# Mutating a nanobody against a pyridoxamine 5'-phosphate oxidase domain protein

A valine on a helix, with alanines beside it and aspartates nearby, marks this site on the pyridoxamine 5'-phosphate oxidase N-terminal domain-containing protein of Haloactinopolyspora alba. Nothing here comes from a binding experiment: every structure and outcome is a prediction.

Target sequence: MIPVSYVLEGSDLILATATRSRTMANVRATGRARVAIGSTDDVVMIDGQVAVVPVADMDPDTADAYAVVSHDPRVMPGFEYLRLAPSRIQVWNGFHEFGGRTVMADSQWLSRPVD

Starting nanobody: QVQLVETGGGLVQAGGSLRLSCVASGGISSLLGIGWFRQAPGKERDFVAGIMLRTGKTYYQDSVKGRFTISRDNAKNTVYLQMNSLKPEDTAVYYCKAHDGSSGRYTPDNDVWGRGTLVTVSS

Backbone model:
């Protein structure tokens, strides 16, 4: 079993999930997602708008890159891609860092992290 | 048809280095990409690093960026994973996987896995 991974396409994160997943249900209801990457001690939280990209509509080069880093949604019934456009990114370095450091807000990278 | 063999695993102290090799043989002209994955005891198999064979574009899991480097030697049909600054949490069986286009573009049989090589990083 390969865990869910991502690839970058420009500033967007390309992910994949099952159409009957809780993740997909939340995306369809809100158009947004929060993705956590890294370890429990060094976490990057990414919030943003999410579009569902049917497997038939995904750029073939991106789909091939995704297949190298994970499974291939194109051959997995009931899977689709998600395109996450980050609007807020927060970084935590262990549990000692209260509130984390915000490095992107309102779809803009910050020159200096803020809480 | 395509076969992958990993070598280069072993025991190393934290902070040390290892280089893993993934040697491909058989019908390799149709391979689109090769990736390294790892599985720690009791964990699921996780992506580590990958390379697209046509473009040379590389991908890394965030926890290994700056420490691990994936590369290819086309003359030897080998993909390498140079692992520097190793940590105990890097301990795992490392597998290479090939994304193979020879069976048609979008089939479940496009993935070929090696048998794995154990890396143990002592603290």
């Amino acid at each position: 079993m390969i865990p869910v991974s991502y690839v970058l396409e420009g500033s967007d994160l390309i992910l994949a999930t099952a159409t009957r997943s809780r993740t997909m249900a939340n995306v369809r209801a809100t158009g947004r997602a929060r993705v956590a990457i890294g370890s429990t001690d060094d976490v990057v939280m990414i919030d943003g708008q999410v579009a569902v990209v049917p497997v038939a509509d995904m750029d073939p080069d991106t789909a091939d890159a995704y297949a190298v880093v994970s499974h291939d949604p194109r051959v997995m019934p009931g899977f689709e891609y998600l395109r996450l456009a980050p609007s807020r990114i927060q970084v935590w370095n262990g549990f000692h860092e209260f509130g984390g450091r915000t490095v992107m807000a309102d779809s803009q990278w910050l020159s200096r992290p803020v809480d | 048809q395509v076969q992958l063999v990993e070598t280069g695993g072993g025991l190393v102290q934290a902070g040390g280095s290892l280089r893993l090799s993934c040697v491909a043989s058989g019908g390799i002209s149709s391979l689109l990409g090769i990736g390294w994955f790892r599985q720690a005891p009791g964990k699921e198999r996780d992506f580590v690093a990958g390379i697209m064979l046509r473009t040379g574009k590389t991908y890394y899991q965030d926890s290994v960026k700056g420490r691990f480097t994936i590369s290819r030697d086309n003359a030897k049909n080998t993909v390498y994973l140079q692992m520097n600054s190793l940590k105990p949490e890097d301990t795992a069986v490392y597998y290479c996987k090939a994304h193979d286009g020879s069976s048609g573009r979008y089939t479940p049989d496009n993935d070929v896995w090696g048998r794995g090589t154990l890396v143990t990083v002592s603290s």

Residues are numbered sequentially along each chain, not by an antibody scheme. Each round mutates the nanobody and is compared with the baseline, the best design so far.

## Round 1: K97M/Y106M

In CDR3, Lys97 hydrogen-bonds to the backbone of target Ala67 and Ser70, while Tyr106 packs against and hydrogen-bonds to target Arg74. What happens when both become methionine?

The result is a large predicted loss, with no reliable binding pose. Methionine cannot make those side-chain hydrogen bonds, though either mutation could be responsible.

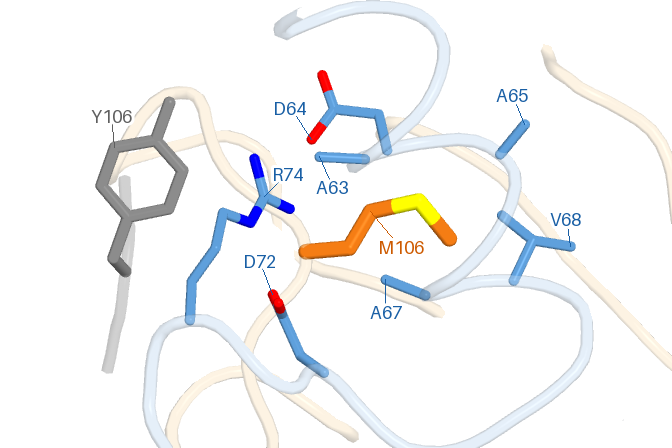
Y106M overlaid on the earlier pose near Asp64, Ala67 and Arg74, with the old side chain gray, the new one orange and target residues blue. Each close-up shows one of several predicted models, with close polar atoms joined by dashes; the text counts only contacts that most of the models share.

## Round 2: G50F

Gly50 in CDR2 only grazes target Val68. How does phenylalanine fare there?

It ranks far lower, and the model cannot place the nanobody with confidence. The rigid ring may be too bulky for the space.

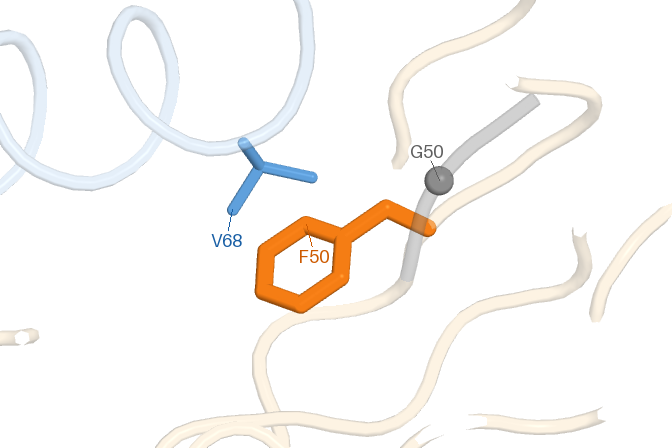
G50F beside target Val68.

## Round 3: K97Y

What if Lys97 alone, with its hydrogen bonds to the target's Ala67 and Ser70 backbone, becomes tyrosine?

A large predicted loss follows, without a dependable pose. Lysine's slender, charged side chain probably reaches backbone carbonyls in a way that neither tyrosine nor methionine can.

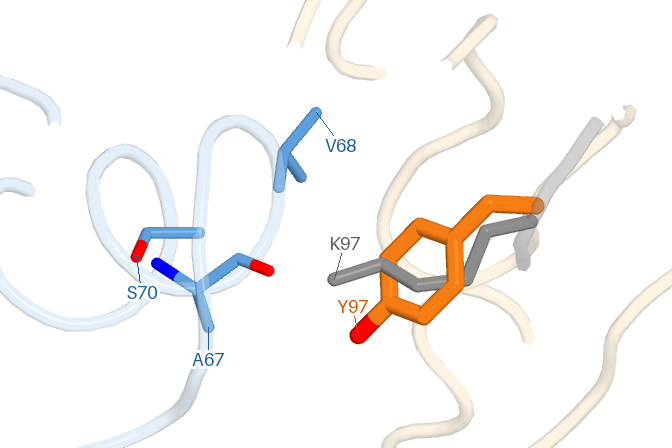
K97Y overlaid on the earlier pose near target Ala67, Val68 and Ser70.

## Round 4: G33L

Gly33 in CDR1 also brushes target Val68. What does leucine do here?

The variant ranks far lower and finds no convincing pose. A side chain may crowd the target helix or distort the nanobody's loop.

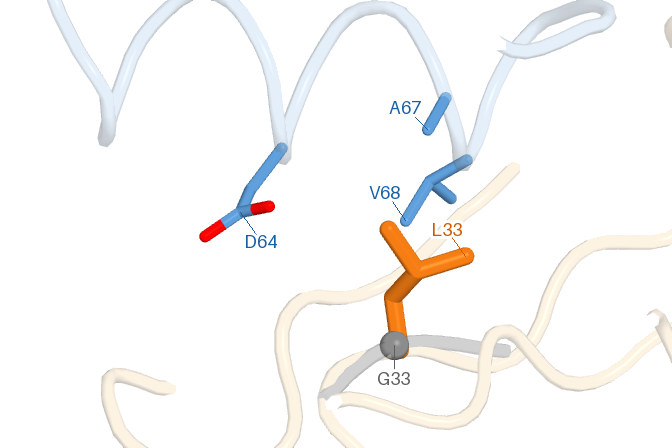
G33L overlaid on the earlier pose near target Asp64, Ala67 and Val68.

## Round 5: H99V

His99 in CDR3 rests against target Ala67. How does valine compare?

It brings a predicted gain, and H99V enters the baseline. Val99 packs on both Ala67 and Val68, while nanobody Arg105 gains a salt bridge to target Asp64. A compact hydrophobic group likely suits this nonpolar patch better than a polar ring.

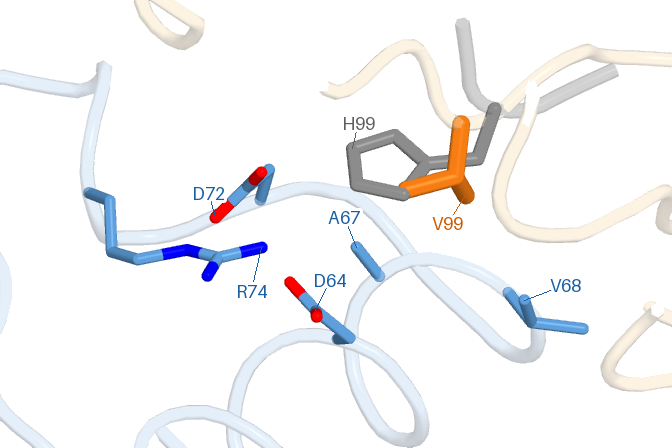
H99V with target Asp64, Ala67, Val68 and Arg74.

## Round 6: Y59W

Tyr59 in CDR2 lies against target Val7, Ala65 and Val69. What changes with tryptophan?

The ranking is about level, so the baseline stays. Trp59 trades Val7 for Val68, and nanobody Met52 loses its packing on target Asp64 and Ala65. These changes may cancel out.

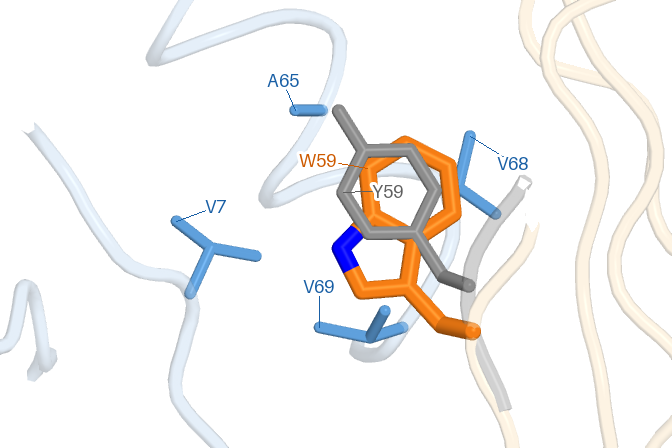
Y59W among target Val7, Ala65, Val68 and Val69.

## Round 7: Y59A/N110S

What if the same tyrosine shrinks to alanine while CDR3's Asn110, in faint contact with target Val75, becomes serine?

The pair ranks far lower, with no trustworthy pose. Losing the aromatic cover that tyrosine and tryptophan both provide is a plausible cause, but N110S may contribute.

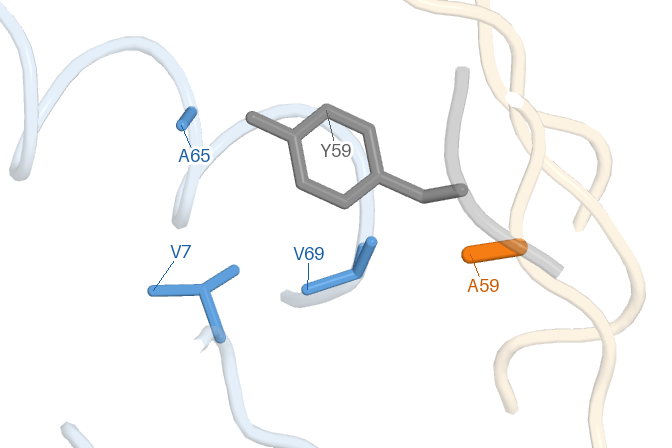
Y59A near target Val7, Ala65 and Val69.

## Round 8: M52T

Met52 in CDR2 spans target Asp64, Ala65 and Val68. What comes of the shorter threonine?

The design ranks higher, and M52T is carried forward. Thr52 keeps Asp64 and Ala65, and framework Phe47 picks up Val68. However, nanobody Phe37 leaves target Ser70, Tyr59 leaves target Val69, and the Arg105 salt bridge disappears. A small polar residue may suit the helix's acidic end, but the contacts do not clearly explain the gain.

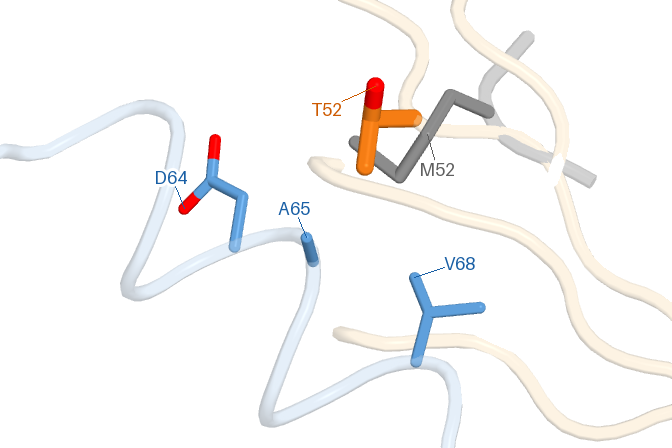
M52T beside target Asp64, Ala65 and Val68.

## Round 9: G33E

How does glutamate do in place of Gly33, at the edge of target Val68?

The predicted loss is large, and no clear pose emerges. Since leucine fares similarly, lack of room is a likelier explanation than charge alone.

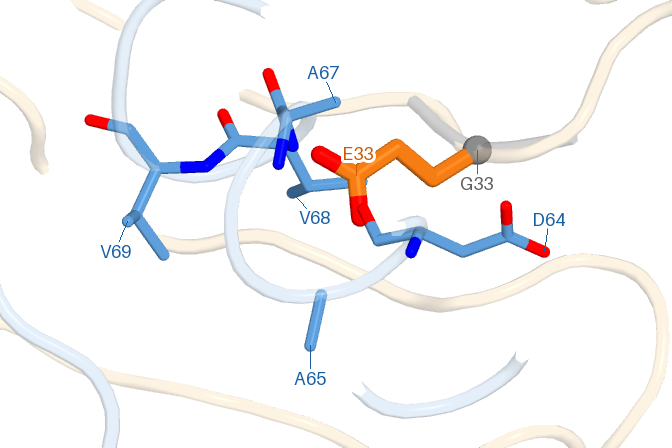
G33E overlaid on the earlier pose near target Asp64, Ala67 and Val68.

## Round 10: G35E

Gly35 in CDR1 likewise makes only slight contact with target Val68. What is the effect of glutamate there?

It ranks far lower, leaving the pose uncertain. The mutation probably forces bulk and charge into a tight, nonpolar spot.

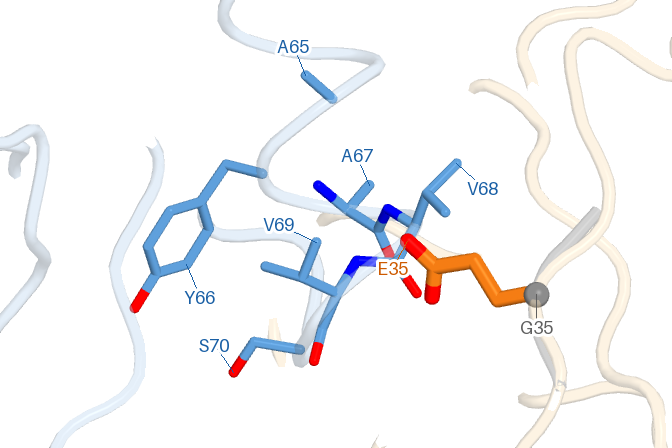
G35E overlaid on the earlier pose near target Ala67, Val68 and Val69.

## Round 11: V99A/D111L

Val99 packs on target Ala67 and Val68, and CDR3's Asp111 skims target His71. What do alanine and leucine, respectively, make of these positions?

Together they give a predicted loss. Ala99 reaches only Ala67, and Leu111 has no consistent target contact. Target Val69 gains nanobody Tyr59 but loses Phe37. Thinner packing on Val68 may be the cost, although neither mutation is tested alone.

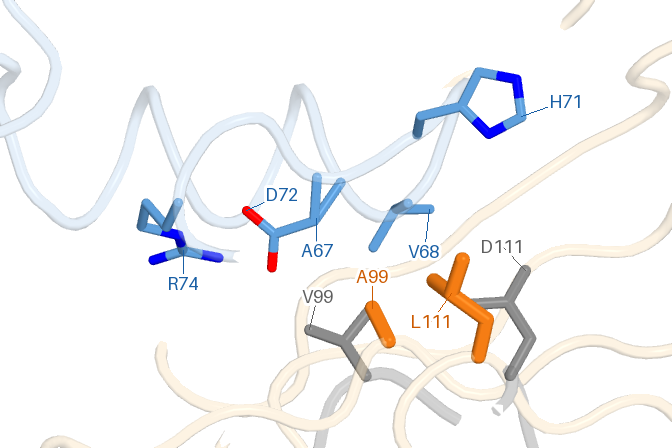
V99A/D111L with target Ala67, Val68 and His71.

## Round 12: R54F

Arg54 in CDR2 forms salt bridges with target Asp61 and Asp64. What happens with phenylalanine?

The design ranks far lower and lacks a credible pose. An uncharged ring is presumably a poor partner for two carboxylates.

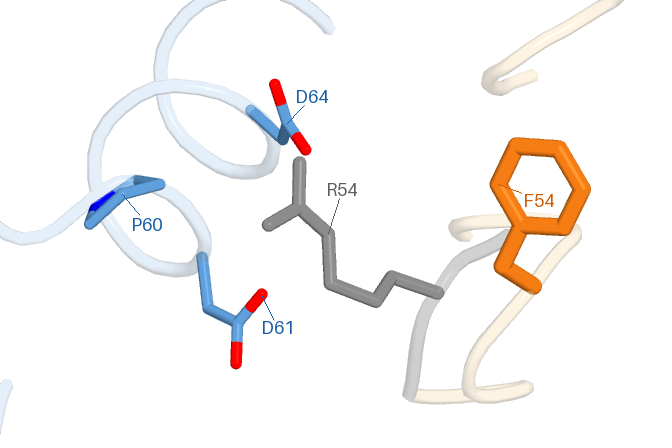
R54F near target Pro60, Asp61 and Asp64.

## Round 13: G50K/Y106R

Gly50 still grazes target Val68, while Tyr106 now packs on target Val75 and Met76, with a backbone-to-backbone hydrogen bond to Val75. How do lysine at 50 and arginine at 106 fare?

They produce a large predicted loss and no settled pose. Both put charge against nonpolar residues, so either could be the cause.

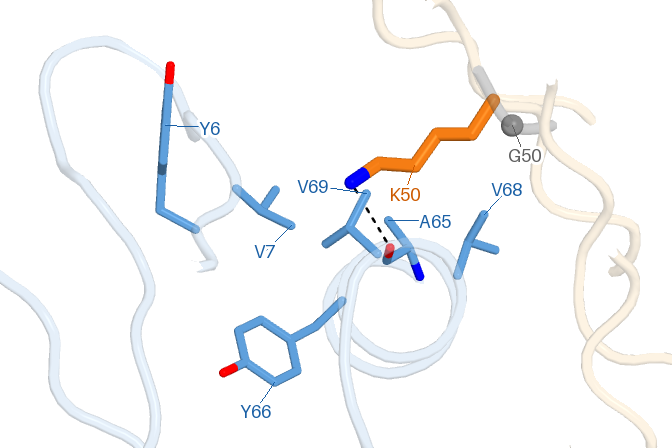
G50K near target Ala65, Val68 and Val69.

## Round 14: V99E/Y106N

What if Val99, on target Ala67 and Val68, becomes glutamate, and Tyr106, on target Val75 and Met76, becomes asparagine?

This combination ranks lower. Glu99 packs on Asp64 and Ala67 and forms a salt bridge with target Arg74, but sits near the like charges of Asp64 and Asp72. Asn106 merely brushes target Pro60 and Arg74. Elsewhere, nanobody Arg105 gains Pro60 and a salt bridge to Asp61, and Tyr59 regains Val69. Repulsion and lost hydrophobic packing may outweigh these additions.

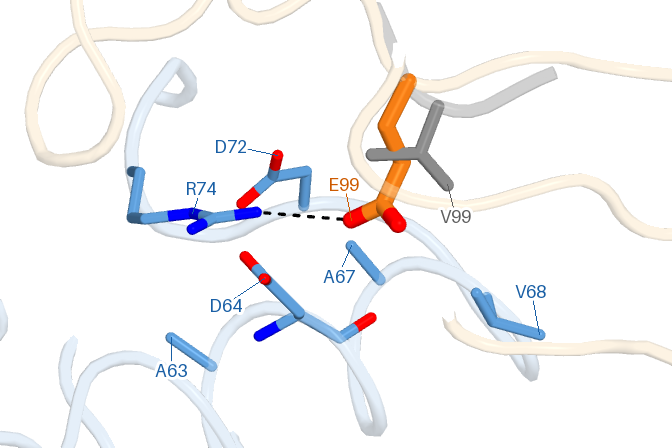
V99E with target Asp64, Ala67, Asp72 and Arg74.

## Round 15: G50L/T107S

Gly50 lightly touches target Val68, and CDR3's Thr107 has no lasting target contact. What follows when they become leucine and serine?

The pair yields a predicted gain and joins the baseline. The pose shifts: Leu50 packs on target Ala65 and Val68, while Ser107 makes no stable contact. Nanobody Phe37 replaces Phe47 on Val68, Thr52 packs against and hydrogen-bonds to target Asp61, and Lys97 loses its bonds to Ala67 and Ser70. Leucine, more flexible than phenylalanine and uncharged unlike lysine, may fill the gap well, though its effect is not separated from T107S.

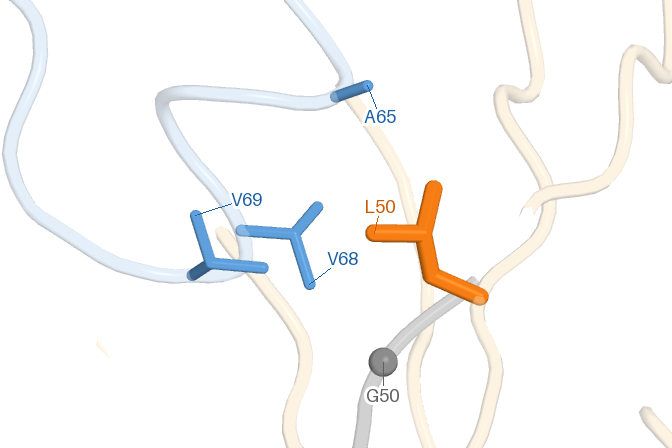
G50L against target Ala65, Val68 and Val69.

## Round 16: G35L/D111T

Gly35 sits at the fringe of target Val68, and Asp111 now brushes target Ser70. How do leucine at 35 and threonine at 111 compare?

The predicted loss is large, with no reliable pose. Taken with G35E, this suggests little room at position 35, but D111T may share the blame.

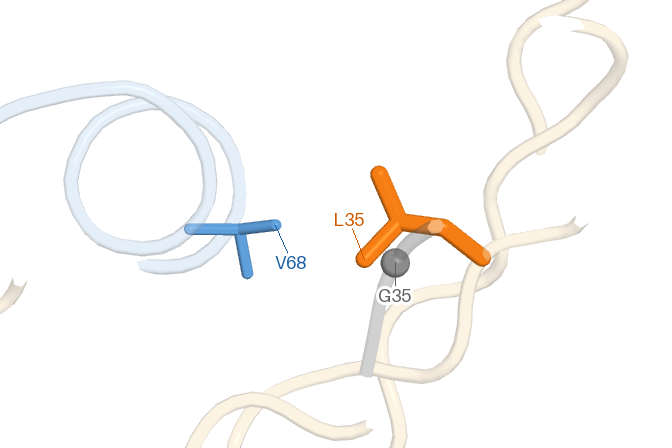
G35L beside target Val68.

## Round 17: R54K

Arg54 now packs on target Pro60 and Asp61 and forms a salt bridge with Asp64, close to the like charge of target Arg74. What does lysine change?

The ranking hardly moves, and the baseline keeps arginine. Lys54 only grazes Pro60, Asp61 and Asp64, and nanobody Thr52 loses its packing on Asp61. Given R54F, positive charge near the aspartates may matter more than a particular salt bridge.

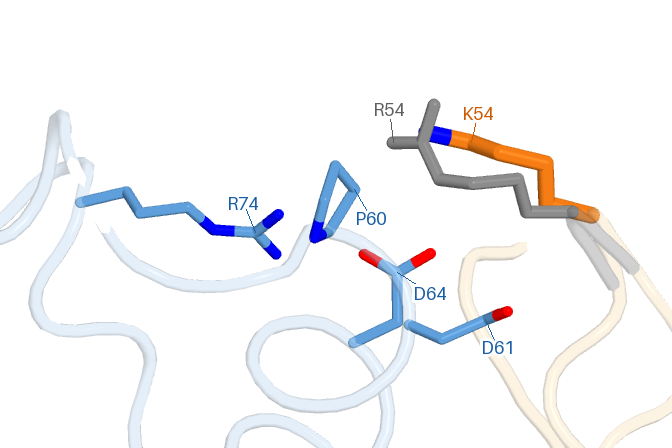
R54K with target Pro60, Asp61, Asp64 and Arg74.

## G50L/M52T/H99V/T107S

The best design is the one from round 15. It ranks far higher than the start and has a confidently predicted interface.

Final nanobody: QVQLVETGGGLVQAGGSLRLSCVASGGISSLLGIGWFRQAPGKERDFVALITLRTGKTYYQDSVKGRFTISRDNAKNTVYLQMNSLKPEDTAVYYCKAVDGSSGRYSPDNDVWGRGTLVTVSS

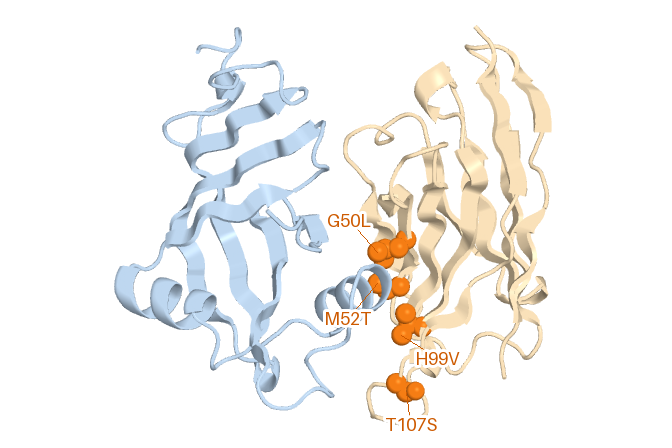
The final complex, with the target pale blue, the nanobody pale orange and side chains that differ from the start as orange spheres.

## What does this target want from a binder?

The predictions favor hydrophobic cover over the target's Ala65, Ala67, Val68 and Val69. Mid-sized aliphatic side chains, Leu50 and Val99, provide it along with framework Phe37 and Phe47. Position 59 appears to need an aromatic ring, and its tyrosine also packs on target Val7 and hydrogen-bonds to Glu9.

Around the target's acidic residues, the models prefer polar and positive partners: Thr52 and Thr55 hydrogen-bond to Asp61, Arg54 pairs with Asp64, and Lys57 pairs with Glu9. Lysine is also favored at 97, where it ends up bonded to the Val68 backbone. So is tyrosine at 106, finally on target His71 and Met76, although it is only ever mutated in pairs.

The predictions argue against replacing the glycines at 33 and 35 with larger residues, against aromatic rings at 50, 54 and 97, and, more tentatively, against charge at 50 or 99.